Side-chain replacements in a nanobody against an ADF-H domain-containing protein

The target is an ADF-H domain-containing protein from Fabaceae.

Target sequence: MANAASGMAVHDDCKLRFLELKTKRTHRFIVFKIEEQQKQVIVEKLGEPAQGYEDFTASLPADECRYAVYDFEYLTEGNVPKSRIFFIAWSPDTSRVRSKMIYASSKDRFKRELDGIQVELQATDPTEMGLDVFKSRAN

Starting nanobody, numbered sequentially along the chain: DVQLVESGGGVVQPGGSLRLSCVASGYSIRYLIMGWYRQAPGKEREKVAHILRGGTLIYADSAKGRFTISRDESKNTVYLQMNSLRPEDTAAYYCRAVSLARESEYWGQGTLVTVSS

The two are predicted to dock like this:
């Protein structure tokens, strides 16, 4: 059996921007991209605090893999506002097989660098990260 | 600190309309979860509408189809447009703001809405 690691480094911005999202709530979401030539994960996009679900889903390319974190807000039945930090592994069916393999093999190490993820979603099409999925998993 | 000032209340006939405003100061509403609540005499305060930071709208059943919550970040203001008003909408209306980052909650002083013939 092989004990391979991806070898993808994590650019310092990934942890920095995630910490800002978690502690200061200055970013609503973060989109991360693997730079294959440099063998590293980088921050590609930052969501503004006033952006939401539609803005987040629109930030993901239809045919390319990404990782993301999304600070999902909701209101409980008792009218208490809350949020949950989701990690999204976006691997659309139309993306390249090599990219899917690279993102799959790098995921666990990258996720470990982001302390405070509360829910993980794996999605291959928009229905797997529909608003109802976020609502059901946030509890 | 965050202060909320409501305005736009008044006396209207059934079927009429009012627009309530809530001006926030001390903090940008882009970081706040904003809402409207109301309390009729002898009743508990109840949710009318909320707008989450990302624009998600949440309405009480009694408000759906008649009331619209909106916001204008450039004026740091949240609105409640109330149409097709009924006598049972008579209440003090309060603006609520919640900051998850500060773990704090803020309320305005209220503005009175009276719907009577």
């Amino acid at each position: 059996m092989a004990n391979a690691a991806s070898g993808m480094a994590v650019h310092d911005d990934c942890k920095l921007r995630f910490l800002e999202l978690k502690t200061k709530r200055t970013h609503r979401f973060i989109v991360f991209k693997i730079e294959e030539q440099q063998k590293q994960v980088i921050v590609e996009k930052l969501g503004e605090p006033a952006q939401g679900y539609e803005d987040f889903t629109a930030s993901l390319p239809a045919d390319e893999c990404r990782y993301a974190v999304y600070d999902f807000e909701y209101l409980t039945e008792g009218n208490v506002p809350k949020s949950r930090i989701f990690f999204i592994a976006w691997s659309p069916d139309t993306s390249r097989v090599r990219s899917k393999m690279i993102y799959a093999s790098s995921k666990d190490r990258f996720k470990r660098e982001l302390d405070g993820i509360q829910v993980e979603l794996q999605a291959t099409d928009p229905t797997e990260m529909g608003l109802d999925v976020f609502k059901s998993r946030a509890n | 600190d965050v202060q909320l000032v409501e305005s736009g209340g008044g006396v209207v006939q059934p079927g009429g309309s009012l627009r309530l405003s809530c001006v926030a100061s001390g903090y940008s509403i882009r970081y706040l979860i904003m809402g409207w609540y109301r309390q009729a005499p002898g009743k508990e305060r109840e949710k009318v509408a909320h707008i989450l930071r990302g624009g998600t709208l949440i309405y009480a059943d009694s408000a759906k189809g008649r009331f619209t919550i909106s916001r204008d970040e450039s004026k740091n203001t949240v609105y409640l447009q109330m149409n097709s008003l009924r006598p049972e909408d008579t209440a003090a209306y309060y603006c609520r703001a919640v900051s998850l980052a500060r773990e704090s909650e803020y309320w305005g002083q209220g503005t009175l809405v009276t719907v009577s013939s």

All structures and effects on binding described here are computed predictions, not measurements.

1. The first design makes R53K+G54T+I58L in the binder's CDR2. Arg53 forms salt bridges with target Asp71 and Glu73 but lies near the like charges of Arg25 and Arg28. Binder Gly54 grazes the target around Gly52, and Ile58 rests on target Leu75. With these replacements, predicted binding goes down. No reliable binding pose emerges, so the contacts cannot explain the loss. The starting nanobody remains the running best.

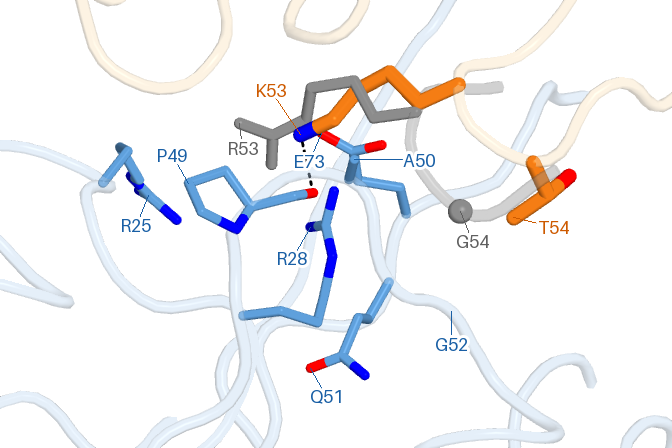
R53K+G54T near target Arg25, Arg28, Gly52 and Glu73, with old side chains in gray, new ones in orange and target residues in blue. Throughout, dashed lines are the polar contacts of just the one model drawn; the description keeps to bonds found in a majority of the models.

2. V98I+L100W enlarges two CDR3 residues. Val98 touches target Pro81, while Leu100 lies against target Arg25, Glu73, Pro81 and Lys82. Predicted affinity after these replacements stands below that of the running best. The binder cannot be placed with confidence, and neither replacement is kept. The larger side chains may fit poorly around Pro81, although their effects are not separated.

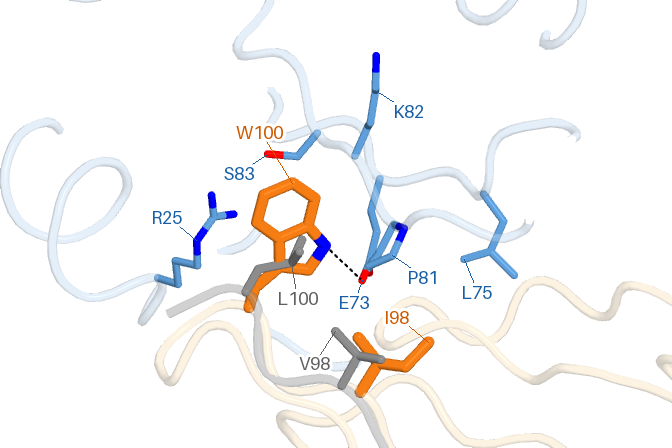
V98I+L100W beside target Arg25, Glu73, Pro81 and Lys82.

3. H50Y+L52F+I58N alters CDR2, where His50 and Ile58 both contact target Leu75 and Leu52 leans on target Glu73. In summary, the prediction is a setback. The new contacts are uncertain, and the design is set aside. Bulkier rings could crowd this stretch of target strand, or polar Asn58 could be a poor partner for Leu75.

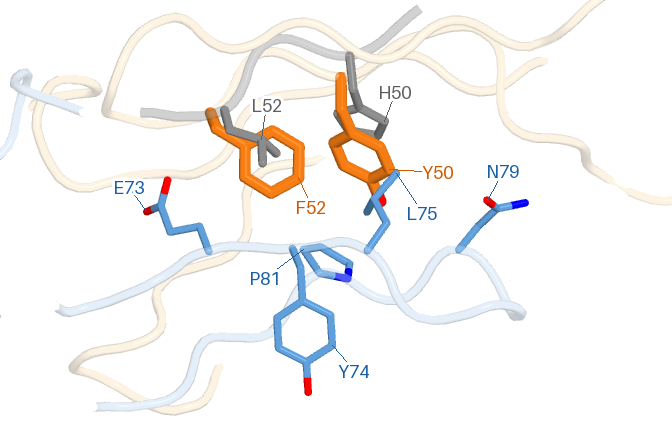
H50Y+L52F beside target Glu73, Tyr74 and Leu75.

4. R53N replaces the CDR2 arginine that pairs with target Asp71 and Glu73 while sitting close to target Arg25 and Arg28. The variant is predicted to leave the binder better able to bind the target. Asn53 gives up the salt bridges but keeps the packing and backbone hydrogen bond to Glu73, and its side chain also hydrogen-bonds to that residue. A neutral polar group probably satisfies Glu73 without being repelled by the target's arginines. This design becomes the running best.

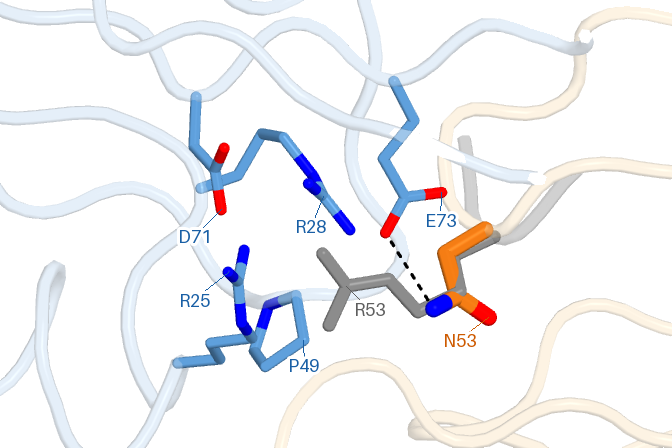
R53N among target Arg25, Arg28, Asp71 and Glu73.

5. N53I+I58T replaces Asn53, a hydrogen-bond partner of target Glu73, and Ile58, which covers target Leu75. With CDR2 modified in this way, predicted affinity falls sharply. No dependable pose is found. Each replacement plausibly mismatches its partner, one bringing a hydrocarbon to a carboxylate and the other a hydroxyl to a leucine. Asn53 and Ile58 stay.

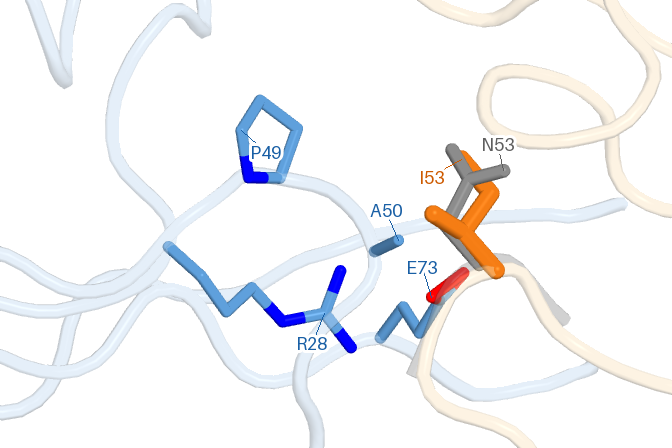
N53I near target Arg28, Pro49 and Glu73.

6. L100V shortens the CDR3 leucine, which in the running best contacts target Arg25, Pro81 and Lys82. When this replacement is made, predicted binding goes down steeply. The variant has no well-defined position on the target. Valine is still hydrophobic, so the loss suggests that leucine's reach or shape matters. Leu100 is retained.

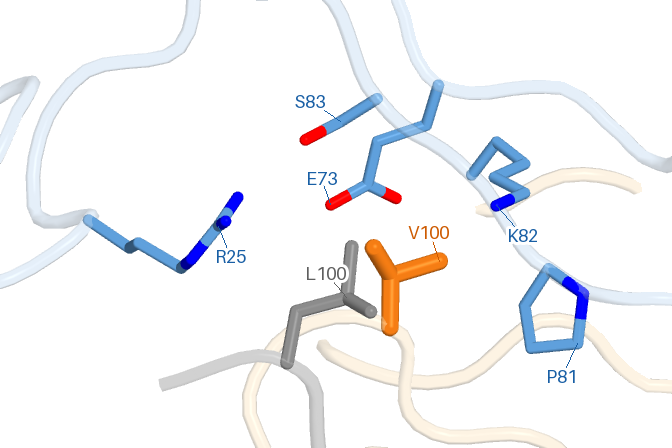
L100V facing target Arg25, Pro81 and Lys82.

7. Y31K+N53S changes Tyr31 in CDR1, which rests on target Pro49, and Asn53 in CDR2, which packs against and hydrogen-bonds to target Glu73. Computed affinity afterwards stands above that of the running best. Lys31 only brushes Pro49, and Ser53 keeps both kinds of hydrogen bond without pressing on Glu73. Binder Arg30 gains contact with target Ala50, while Leu52 loses contact with target Tyr74. A compact hydroxyl may suit Glu73 better than an amide, though this design alone cannot assign the gain. Both replacements are carried forward.

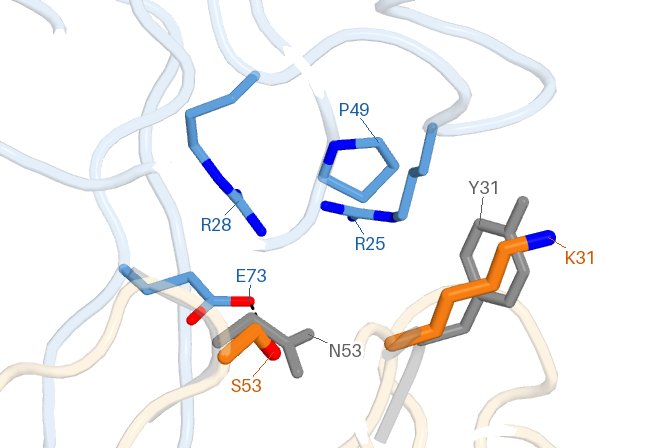
Y31K+N53S near target Arg28, Pro49 and Glu73.

8. S53N returns asparagine to the CDR2 position where serine hydrogen-bonds to target Glu73, leaving binder Lys31 in place. The predicted result is a large setback. Asn53 makes the same hydrogen bonds and again packs against Glu73, and binder Leu52 regains target Tyr74. This isolates a preference for serine when Lys31 is present, despite the added contacts. The contacts do not show why, although the longer amide may fit less comfortably. Ser53 stays.

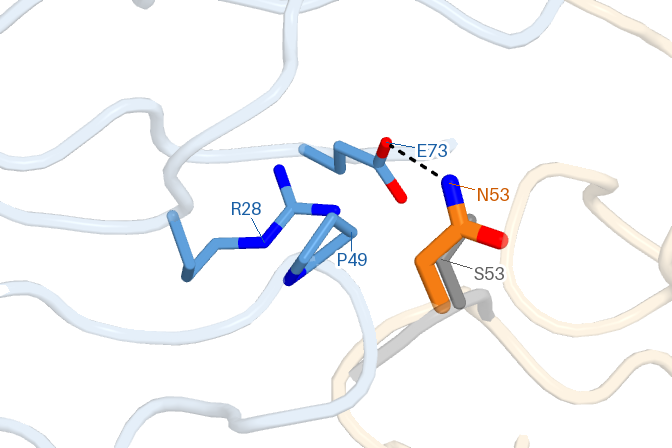
S53N beside target Arg28, Pro49 and Glu73.

9. R30S+I33S+S53T spans CDR1 and CDR2. Arg30 forms a salt bridge with target Glu48 and touches Ala50, Ile33 lies against target Glu73 and Pro81, and Ser53 hydrogen-bonds to Glu73. The variant is expected to be better able to bind the target. Ser30 loses the salt bridge and merely skims target Pro49 and Ala50, Ser33 keeps only Pro81, and Thr53 preserves the hydrogen bonds. Elsewhere, framework Tyr37 meets target Asn79, binder Leu52 meets target Tyr74, and the binder's Gly54 backbone hydrogen-bonds to Glu73. Smaller CDR1 side chains may let the binder settle more snugly, but no single replacement can be credited. All three enter the running best.

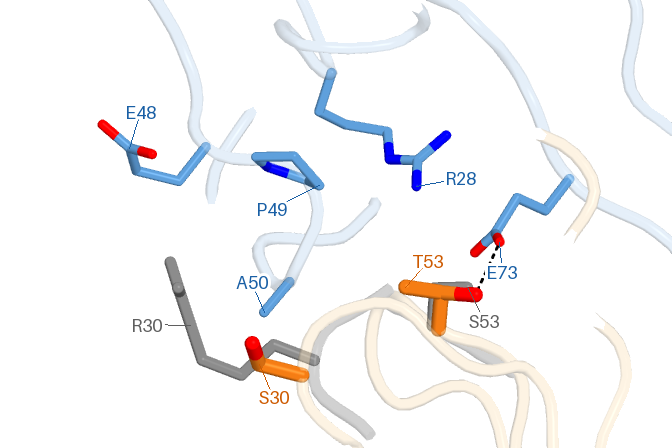
R30S+S53T near target Glu48, Pro49, Ala50 and Glu73.

10. L100I moves the branch point of the CDR3 side chain that touches target Arg25, Pro81 and Lys82. Through this replacement, the binder's modelled affinity falls a long way. Ile100 holds Pro81 and Lys82 but loses Arg25, while binder Leu52 picks up target Leu75. Since the two isomers are the same size, shape is the likely cause. The running best keeps Leu100.

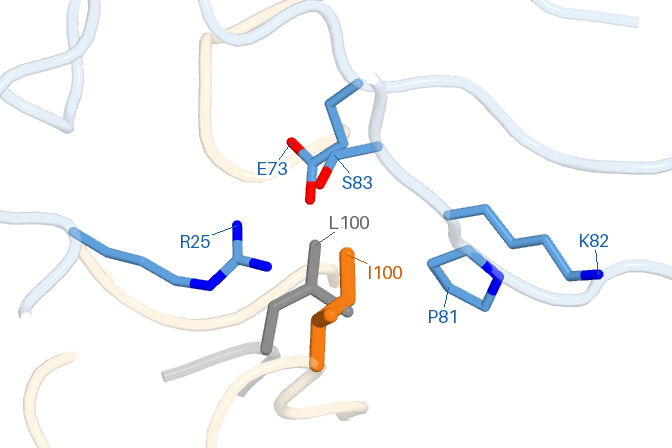
L100I beside target Arg25, Pro81 and Lys82.

11. L52G removes the CDR2 side chain that lies along target Glu73 and Tyr74. If this replacement is made, predicted binding goes down greatly. No trustworthy pose results. Glycine offers no side chain to pack against the target strand and may also loosen the loop that presents binder Thr53 and Gly54. Leu52 is retained.

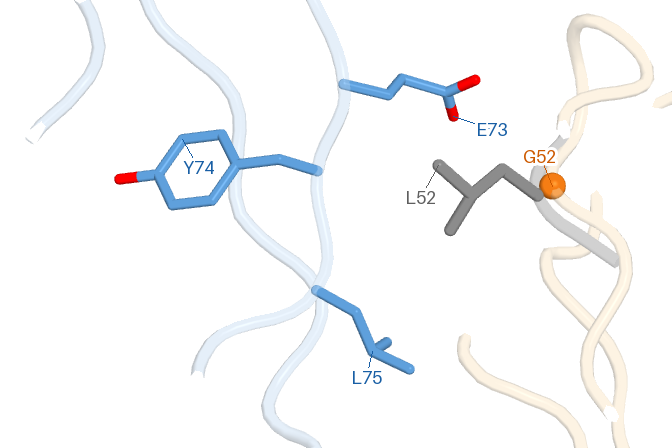
L52G, overlaid on the earlier design's pose, with target Glu73, Tyr74 and Leu75.

12. R96E+V98T alters CDR3, where Arg96 hydrogen-bonds to the backbone of target Asn79 and Val98 touches target Pro81. Predicted affinity then stands far below that of the running best. The bound arrangement is uncertain, and both replacements are dropped. Glutamate cannot donate a hydrogen bond as arginine does, and threonine puts a polar group by the proline ring, so either could contribute.

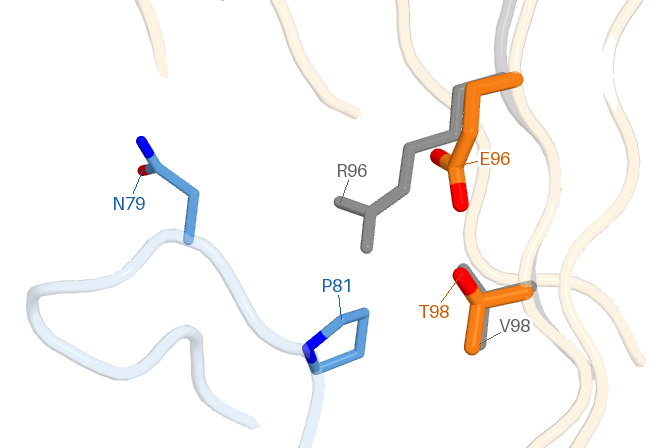
R96E+V98T next to target Asn79 and Pro81.

13. L100F puts an aromatic ring in place of the CDR3 leucine that contacts target Arg25, Pro81 and Lys82. The computed outcome is a major setback. Phe100 keeps all these partners and adds target Glu73, so lost contacts do not account for it. Together with the valine, isoleucine and tryptophan designs, this suggests a site matched to leucine's particular shape. Leu100 stays.

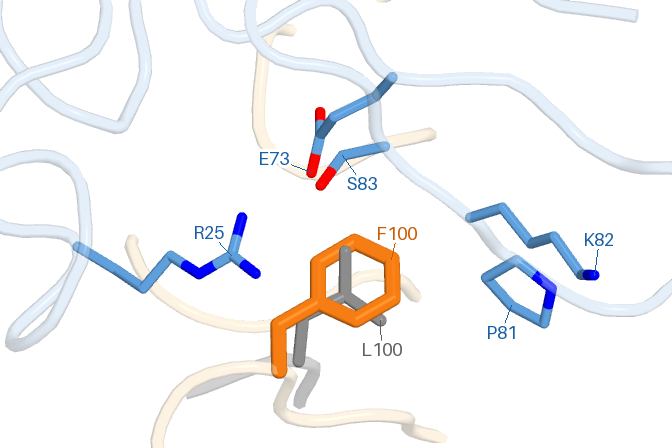
L100F among target Arg25, Glu73, Pro81 and Lys82.

14. G54E+I58K+R96D changes charge in CDR2 and CDR3. The Gly54 backbone hydrogen-bonds to target Gly52 and Glu73, Ile58 contacts target Leu75, and Arg96 bonds to the backbone of target Asn79. The variant is predicted to be much less able to bind. It yields no reliable pose and is not kept. Glu54 might crowd the close backbone approach or repel Glu73, Lys58 brings charge to a nonpolar contact, and Asp96 lacks arginine's donor groups. Their separate effects are unknown.

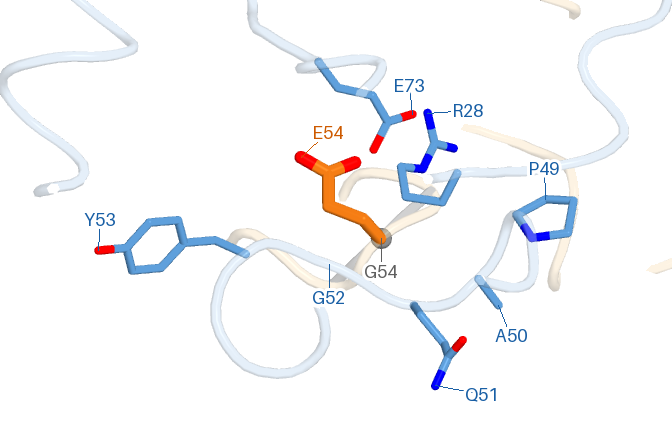
G54E, overlaid on the earlier design's pose, with target Arg28, Gln51, Gly52 and Glu73.

15. S33M lengthens the CDR1 serine that touches target Pro81. With the binder so modified, its predicted affinity falls steeply. Met33 reaches target Glu73 as well as Pro81, and binder Leu52 gains target Leu75. However, binder Tyr37 parts from target Asn79, Gly54 loses its hydrogen bond to Glu73, and Ala101 leaves target Arg25. The Tyr37 contact and this Gly54 bond are also absent with Ile33, suggesting that bulk here props the surfaces apart. Ser33 is retained.

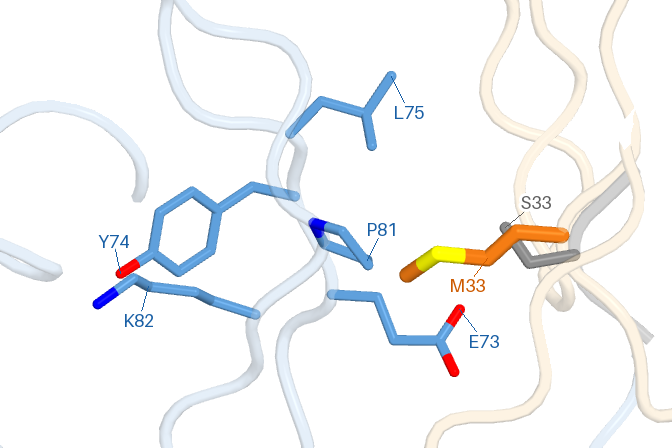
S33M near target Glu73, Leu75 and Pro81.

The overall best is design 9, which differs from the start by R30S+Y31K+I33S+R53T. It is predicted to bind far better than the starting nanobody, with moderate confidence in the modelled interface.

Final sequence: DVQLVESGGGVVQPGGSLRLSCVASGYSISKLSMGWYRQAPGKEREKVAHILTGGTLIYADSAKGRFTISRDESKNTVYLQMNSLRPEDTAAYYCRAVSLARESEYWGQGTLVTVSS

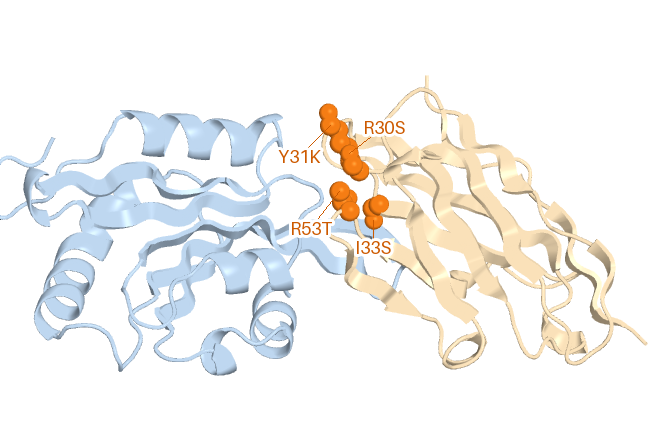
The whole final complex, with the target in pale blue, the binder in pale orange and the side chains that differ from the start as orange spheres.

The predictions favor a binder that meets target Glu73 with neutral hydrogen-bond donors: a small hydroxyl side chain, serine or threonine, at position 53, supported by the backbone there and at Gly54. They favor leucine at binder position 52, against target Glu73 and Tyr74, and at position 100, against target Arg25, Pro81 and Lys82. A small residue at binder position 33 appears to let the neighbouring contacts form, whereas the starting contacts of Arg30 and Tyr31 seem dispensable.

The rest of the modelled interface places binder His50 and Ile58 on target Leu75, Val98 on target Pro81, Ala101 on target Arg25, and Tyr37, Lys47 and Arg96 around target Asn79. This points to nonpolar packing at Leu75 and Pro81 and to hydrogen-bond donors at Asn79, though these binder positions are changed only in combination or not at all. The predictions argue against positive charge at binder position 53, bulk at 33, removal of the side chain at 52 and any of the tested substitutes for Leu100. More tentatively, they disfavor acidic residues at 96, polar residues at 58 and added side chains at 54.